Mutations in a nanobody directed at a response regulator domain

The target is a response regulatory domain-containing protein from Ignavibacteria, possibly represented here by a single domain.

Target sequence: MKVLIADDNKNVRELIKKILLNAQMKVELLEAIDGEDAISIFQKKRPDLVLMDIVMTPIDGLVATRKIISMNPQAKIIIVSQYPEEEYKREAFACGAIEYFNKENLSAIPSIIKKYIQTQ

Starting nanobody (VHH): QVQLQESGGGLVQPGGSLRLSCAASGTTVRNRLLGWYRQAPGKERELVASILSDGRTIYAESVEGRFTISRDNVKNTLYLQMNSLKPEDTAMYYCRDPNSNSWGQGTQVTVSS

Backbone model:
């Protein structure tokens, strides 16, 4: 099971990794620092799940999501965002994300991953 | 180091139009997720419009069809064209660069007869 963590904030990436380790999740973790990097790593490594931040440069996570999904319709992408606005959430689903997750609740990430590991 | 300065607000009659500008320095508006927010007295700041890194736009339902967000990469400026203004649009308007956690100082829009 490969999980890609795409976030330009190293502290956020490290926190997510720590949460998954503490939950004893048996996953291979990949990291991307922006949306362009996320697209490239997805194509090379084909992760089973992507945790995608929105606010990144040069390519934001919503644009990256749309591009990955357009090339790989079966991709499973969860937006992980600190932005609670419904407009961003609505756009995430329109881009093909399967979930929109608030960064205030990172401790729930293991439960969200388990939900999608068991689903085809 | 990122600074955003809004301008173009004012008093306008219902049905009128205004164009807000947000001049950026210390960053570029090119290929950047940027947004306009507003805050009416006694209410929380709410998203009005956002432009994504590839130029696609999203809008609050209350303004869709009336407002247009855009940017000028040469002038390094973000815009909000506001048409068919309603009294409910009265608020302080802010531009935001979430990537640098930067907000402008705001520009007041007042829609009143």

Numbering runs sequentially along each chain and follows no antibody scheme. All structures are computed, and outcomes reflect predicted interfaces rather than measured affinities.

The site combines a target loop carrying V55, T57 and D60, the helix that follows it, and a stretch where Y83 and Y88 lie among the acidic E85, E87 and E91. The starting binder meets this surface with all three complementarity-determining regions (CDRs) and with framework residues Y37 and L47. Each trial mutates the best design so far, called the template, and is compared with it.

Trial 1 combines Y59P in CDR2 with P98F and N99D in CDR3, and the variant is thought to be far less able to bind. No reliable binding geometry emerges. In the template, Y59 only grazes the target, P98 rests against target V55 and Y83, and N99 hydrogen-bonds to target D8. Aspartate could repel D8, phenylalanine could crowd the interface, and proline could distort the backbone, but these effects cannot be separated.

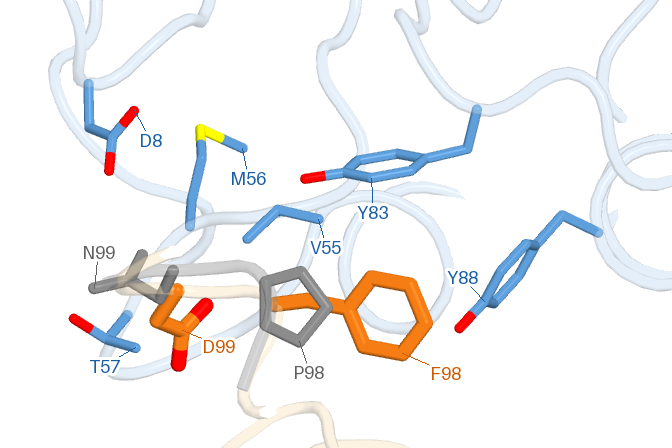
P98F and N99D are overlaid on the template's pose near target D8, V55 and Y83, with old side chains gray, new ones orange and target residues blue. Dashes in these pictures mark polar contacts in a single prediction; the discussion ignores those that don't recur across predictions.

With D54Q in CDR2, the trial 2 binder likely ranks below the template. Both side chains lie against target V63, so the contacts do not explain the decline.

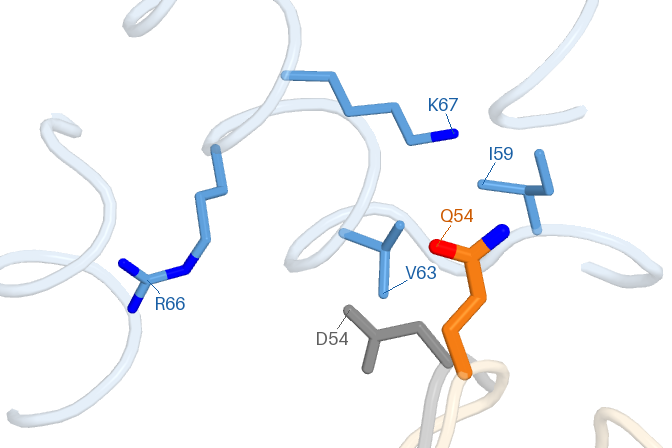
D54Q is shown with target I59, V63, R66 and K67.

In trial 3, pairing I58R in CDR2 with N99I likely disfavors complex formation strongly. The variant cannot be placed with confidence. Binder I58 normally fits against target E87, Y88 and E91, where compact nonpolar packing may matter more than an opposite charge. Isoleucine at binder position 99 also cannot supply asparagine's side-chain hydrogen bond to target D8.

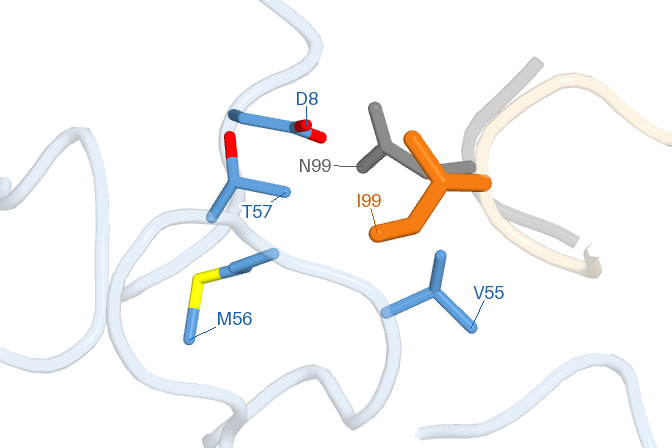
N99I is shown with target D8, V55, M56 and T57.

The S50D variant of trial 4 is thought to be much less able to bind, and its position on the target is uncertain. Binder S50, in CDR2, touches and hydrogen-bonds to target Y88. Aspartate can also accept a hydrogen bond, but this template may not accommodate its extra size and charge near an acidic surface.

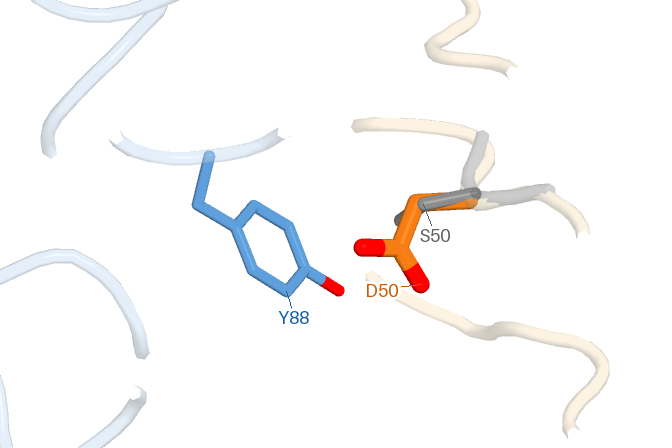
S50D is overlaid on the template's pose beside target Y88.

With N31L in CDR1, the trial 5 binder likely falls below the template. The asparagine only brushes target P58, and the leucine remains marginal to target T57 and P58. The added nonpolar surface apparently finds little to cover, although such faint contacts offer no firm explanation.

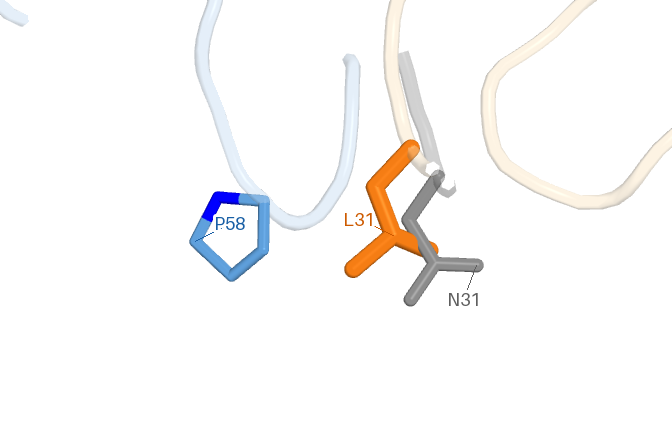
N31L is shown beside target P58.

In trial 6, S53I in CDR2 likely disfavors complex formation to a large degree. No dependable model of the complex results. Binder S53 hydrogen-bonds to target D60 through both its backbone and its side chain. Isoleucine removes the hydroxyl and adds branched bulk, probably disrupting this close polar fit.

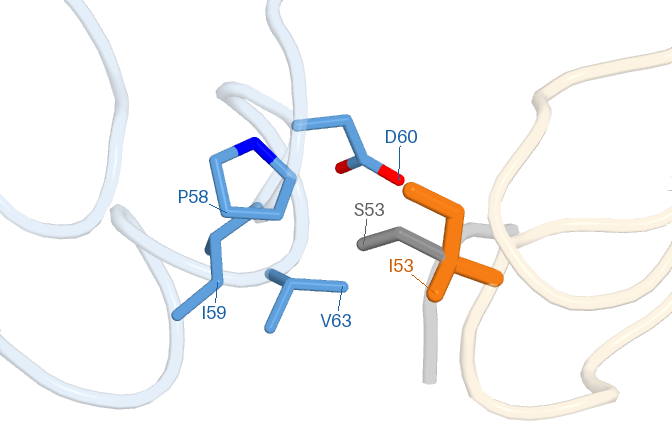
S53I is shown with target P58, I59, D60 and V63.

Trial 7 joins L52I in CDR2 with R96D in CDR3, which is thought to leave the binder far less able to bind. Binder residue 52 shifts from target L62 to V63, and residue 96 trades packing against target Y83 for a hydrogen bond to it. Binder Y37 loses its hydrogen bond to target E85, and binder N99 no longer rests on target V55. The new bond apparently cannot offset the wider rearrangement.

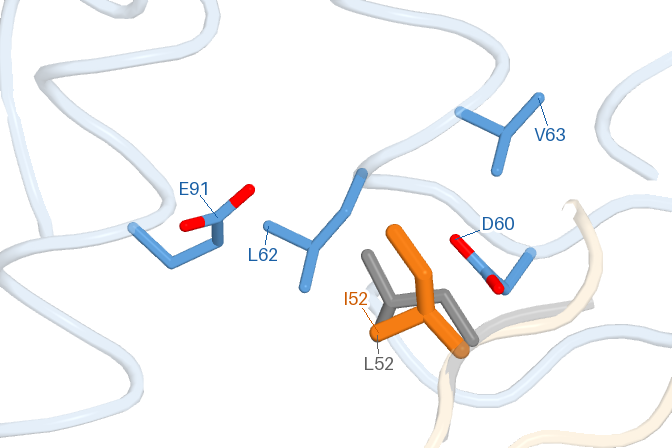
L52I is shown with target D60, L62, V63 and E91.

With R56Y in CDR2 plus P98Y and N99R, the trial 8 binder likely ranks far below the template. Its binding geometry is unresolved. Tyrosine cannot maintain the salt bridge from binder R56 to target E91, and both CDR3 mutations add bulk near target V55. Any of these could contribute.

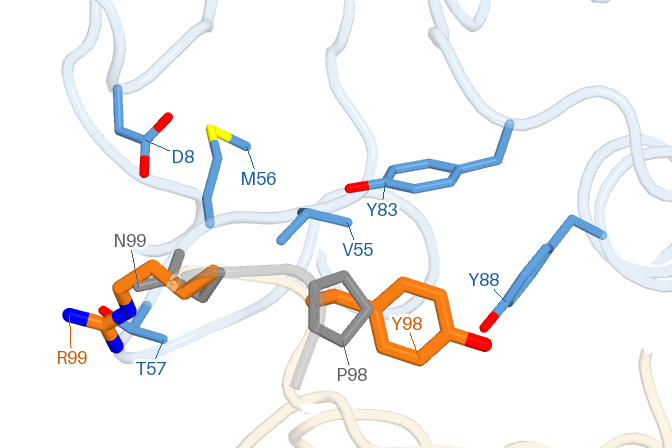
P98Y and N99R are overlaid on the template's pose near target D8, V55 and Y83.

In trial 9, the combination of N31H, D54Q and N99H likely favors complex formation, and it becomes the template. Binder H31 now lies against target P58 and hydrogen-bonds through its backbone to target T57. Binder Q54 keeps its contact with target V63, and both it and binder S53 gain hydrogen bonds to the backbone of target P58. Binder H99 gives up the bond to target D8 but spreads across target V55, M56 and T57.

Some packing is lost, between binder R32, L33 and R56 and target T57, D60 and R66, respectively. Closer engagement of the target loop plausibly outweighs this. Because D54Q alone is unfavorable in trial 2, the gain appears to need at least one histidine, but no single mutation can be credited.

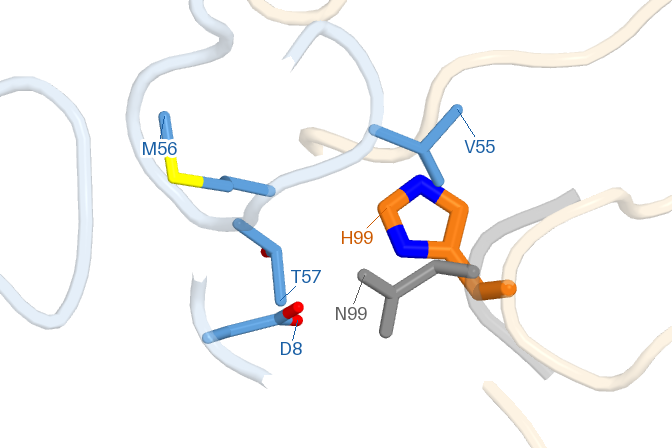
N99H is shown with target D8, V55, M56 and T57.

Trial 10 applies S50D to this template, and the variant is thought to be better able to bind, so it is carried forward. Like serine, D50 touches and hydrogen-bonds to target Y88. Binder L52 gains contact with target Y88, binder L33 leaves that ring and meets target V55, and the backbone of binder E61 bonds to target E87. Binder Y37 releases target E85. The contrast with trial 4 shows that the outcome depends on the trial 9 mutations, which perhaps let the interface settle around the aspartate.

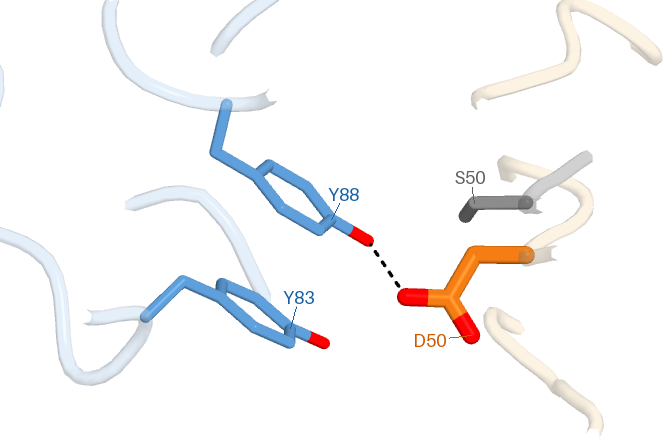
S50D is shown with target Y83 and Y88.

With I58Y and R96F, the trial 11 binder likely ranks far below the template, and no trustworthy placement is found. Tyrosine may be too large for the space that binder I58 fills beside target E87, Y88 and E91. Binder R96 by now hydrogen-bonds to target Q82, which a phenylalanine side chain cannot do.

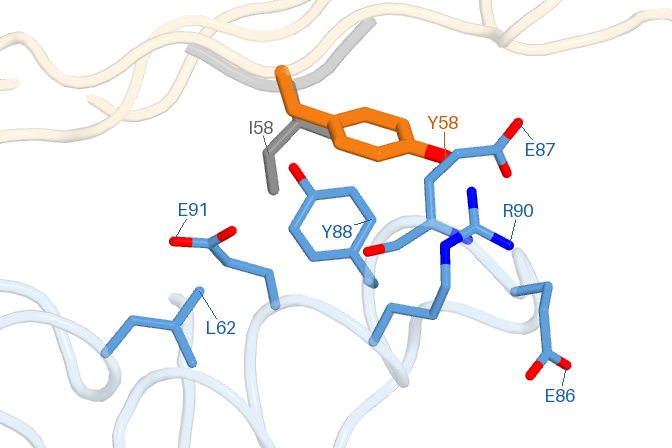
I58Y is overlaid on the template's pose near target E87, Y88 and E91.

In trial 12, D50R likely hinders complex formation severely, leaving the binder's orientation uncertain. Serine and aspartate can each hydrogen-bond to target Y88 from this position. Arginine is probably too long for the same arrangement, even though its charge complements the target's nearby glutamates.

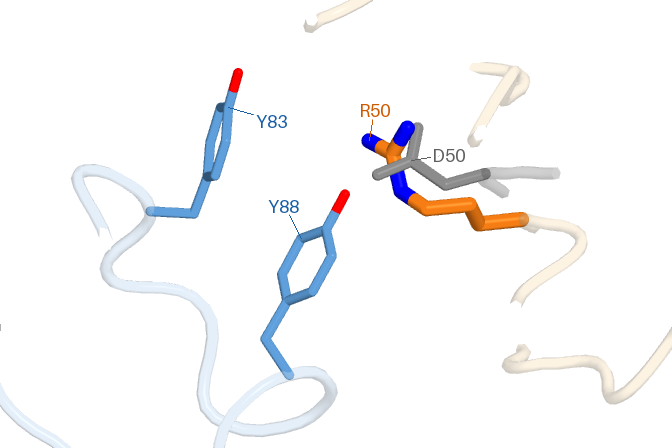
D50R is shown with target Y83 and Y88.

Trial 13 makes L33F in CDR1, which is thought to leave the binder much less able to bind. The leucine sits against target I54, V55 and D60, whereas phenylalanine keeps I54 and V55, leaves D60 and reaches target Y83 and Y88. Binder L52 and I58 lose their respective contacts with target Y88 and E87. The ring seems to win its contacts at the expense of CDR2.

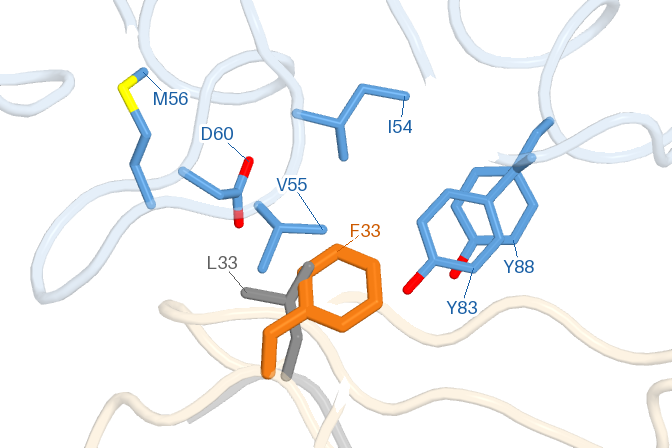
L33F is shown with target I54, V55, D60, Y83 and Y88.

With L33I and Y59H, the trial 14 binder likely ranks above the template, and both mutations are kept. Binder I33 meets the same target residues as leucine, I54, V55 and D60, and binder H59 only skims target E87, as tyrosine does. Isoleucine's branching may fit the loop better, but the contacts neither explain the gain nor assign it to either mutation.

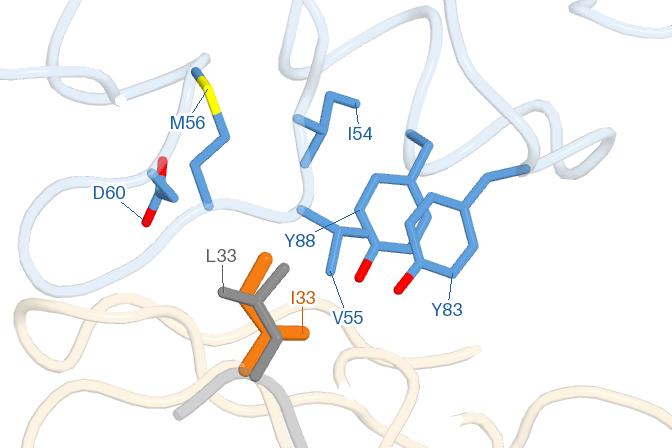
L33I is shown with target I54, V55, M56 and D60.

In trial 15, I33Y, S53G and I58V together likely disfavor complex formation greatly. No convincing complex is modelled. Tyrosine adds bulk against the target loop, glycine removes the hydroxyl that engages target D60, and valine shortens the side chain beside target Y88. Their individual costs cannot be read from this trial.

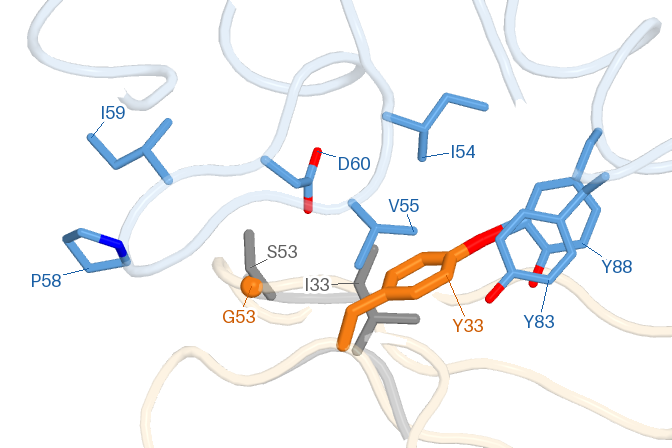
I33Y and S53G are shown with target I54, V55, P58 and D60.

The I33Y variant of trial 16 is thought to be far less able to bind, again without a reliable geometry. This mutation alone thus suffices for a large predicted loss, leaving the effects of S53G and I58V unknown. Together with L33F, it suggests that an aromatic ring is too bulky for the space beside target I54, V55 and D60.

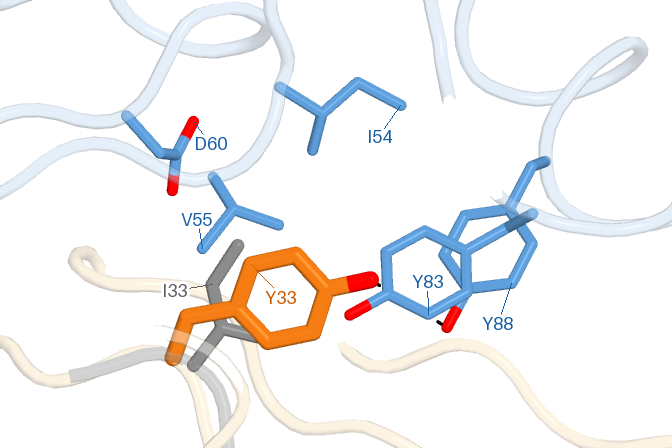
I33Y is shown with target I54, V55, D60, Y83 and Y88.

With S53N and R56S, the trial 17 binder likely ranks far below the template and has no well-defined placement. Asparagine is polar but may be too large to reproduce serine's bonds to target P58 and D60. Serine at binder position 56 removes a positive charge close to target R66, but also forfeits the salt bridge to target E91.

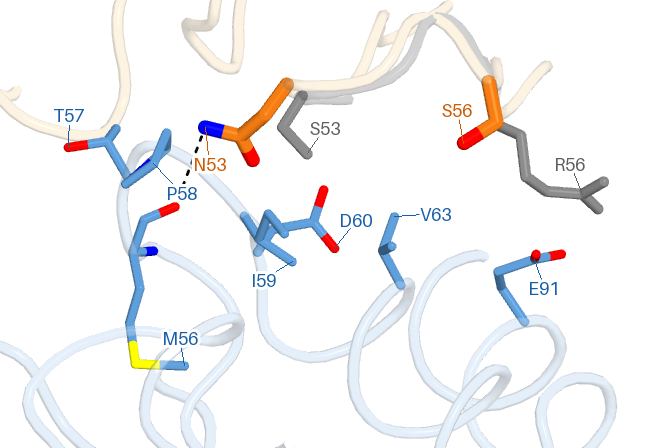
S53N and R56S are shown with target P58, D60, V63 and E91.

In trial 18, R96F with P98F likely disfavors complex formation strongly, and the bound arrangement is uncertain. The pair removes the side chain that hydrogen-bonds to target Q82 and replaces the proline resting on target V55. Lost polarity, added bulk or a reshaped CDR3 could each be responsible.

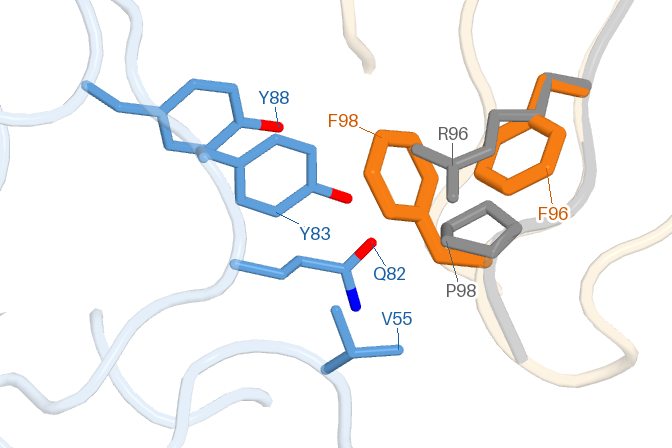
R96F and P98F are overlaid on the template's pose near target V55, Q82, Y83 and Y88.

The best design overall is that of trial 14, carrying N31H, L33I, S50D, D54Q, Y59H and N99H. It is predicted to be a far better binder than the starting nanobody, and its interface is modelled with confidence.

Final sequence: QVQLQESGGGLVQPGGSLRLSCAASGTTVRHRILGWYRQAPGKERELVADILSQGRTIHAESVEGRFTISRDNVKNTLYLQMNSLKPEDTAMYYCRDPHSNSWGQGTQVTVSS

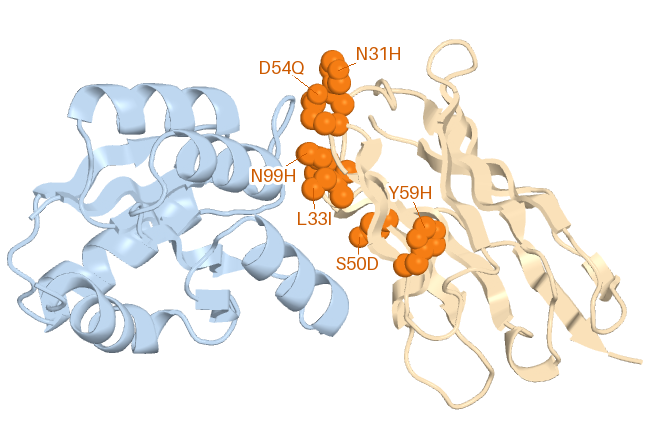
The final complex shows the target in pale blue and the binder in pale orange, with side chains that differ from the start as orange spheres.

The predictions favor a binder that follows the target loop from I54 to D60 closely. An aliphatic residue at binder position 33 supplies packing, while the small, polar S53 hydrogen-bonds to target D60 and the loop backbone. Binder H31, Q54 and H99, favored as a group, extend this coverage. Around target Y88, the preferred design has a short hydrogen-bonding residue at binder position 50, with aspartate favored only once that group is present, and the aliphatic L47, L52 and I58. It also retains binder R56 opposite target E91, R96 opposite target Q82 and P98 against target V55, although these three, like L52 and I58, are mutated only in combinations.

The predictions argue against aromatic rings at binder position 33, arginine at 50, isoleucine at 53 and, less strongly, leucine at 31. With less certainty about the individual cause, they also discourage aromatics at 98 and removal of either interface arginine. Overall, they favor compact packing and well-placed hydrogen bonds over added bulk or positive charge at the center of this site.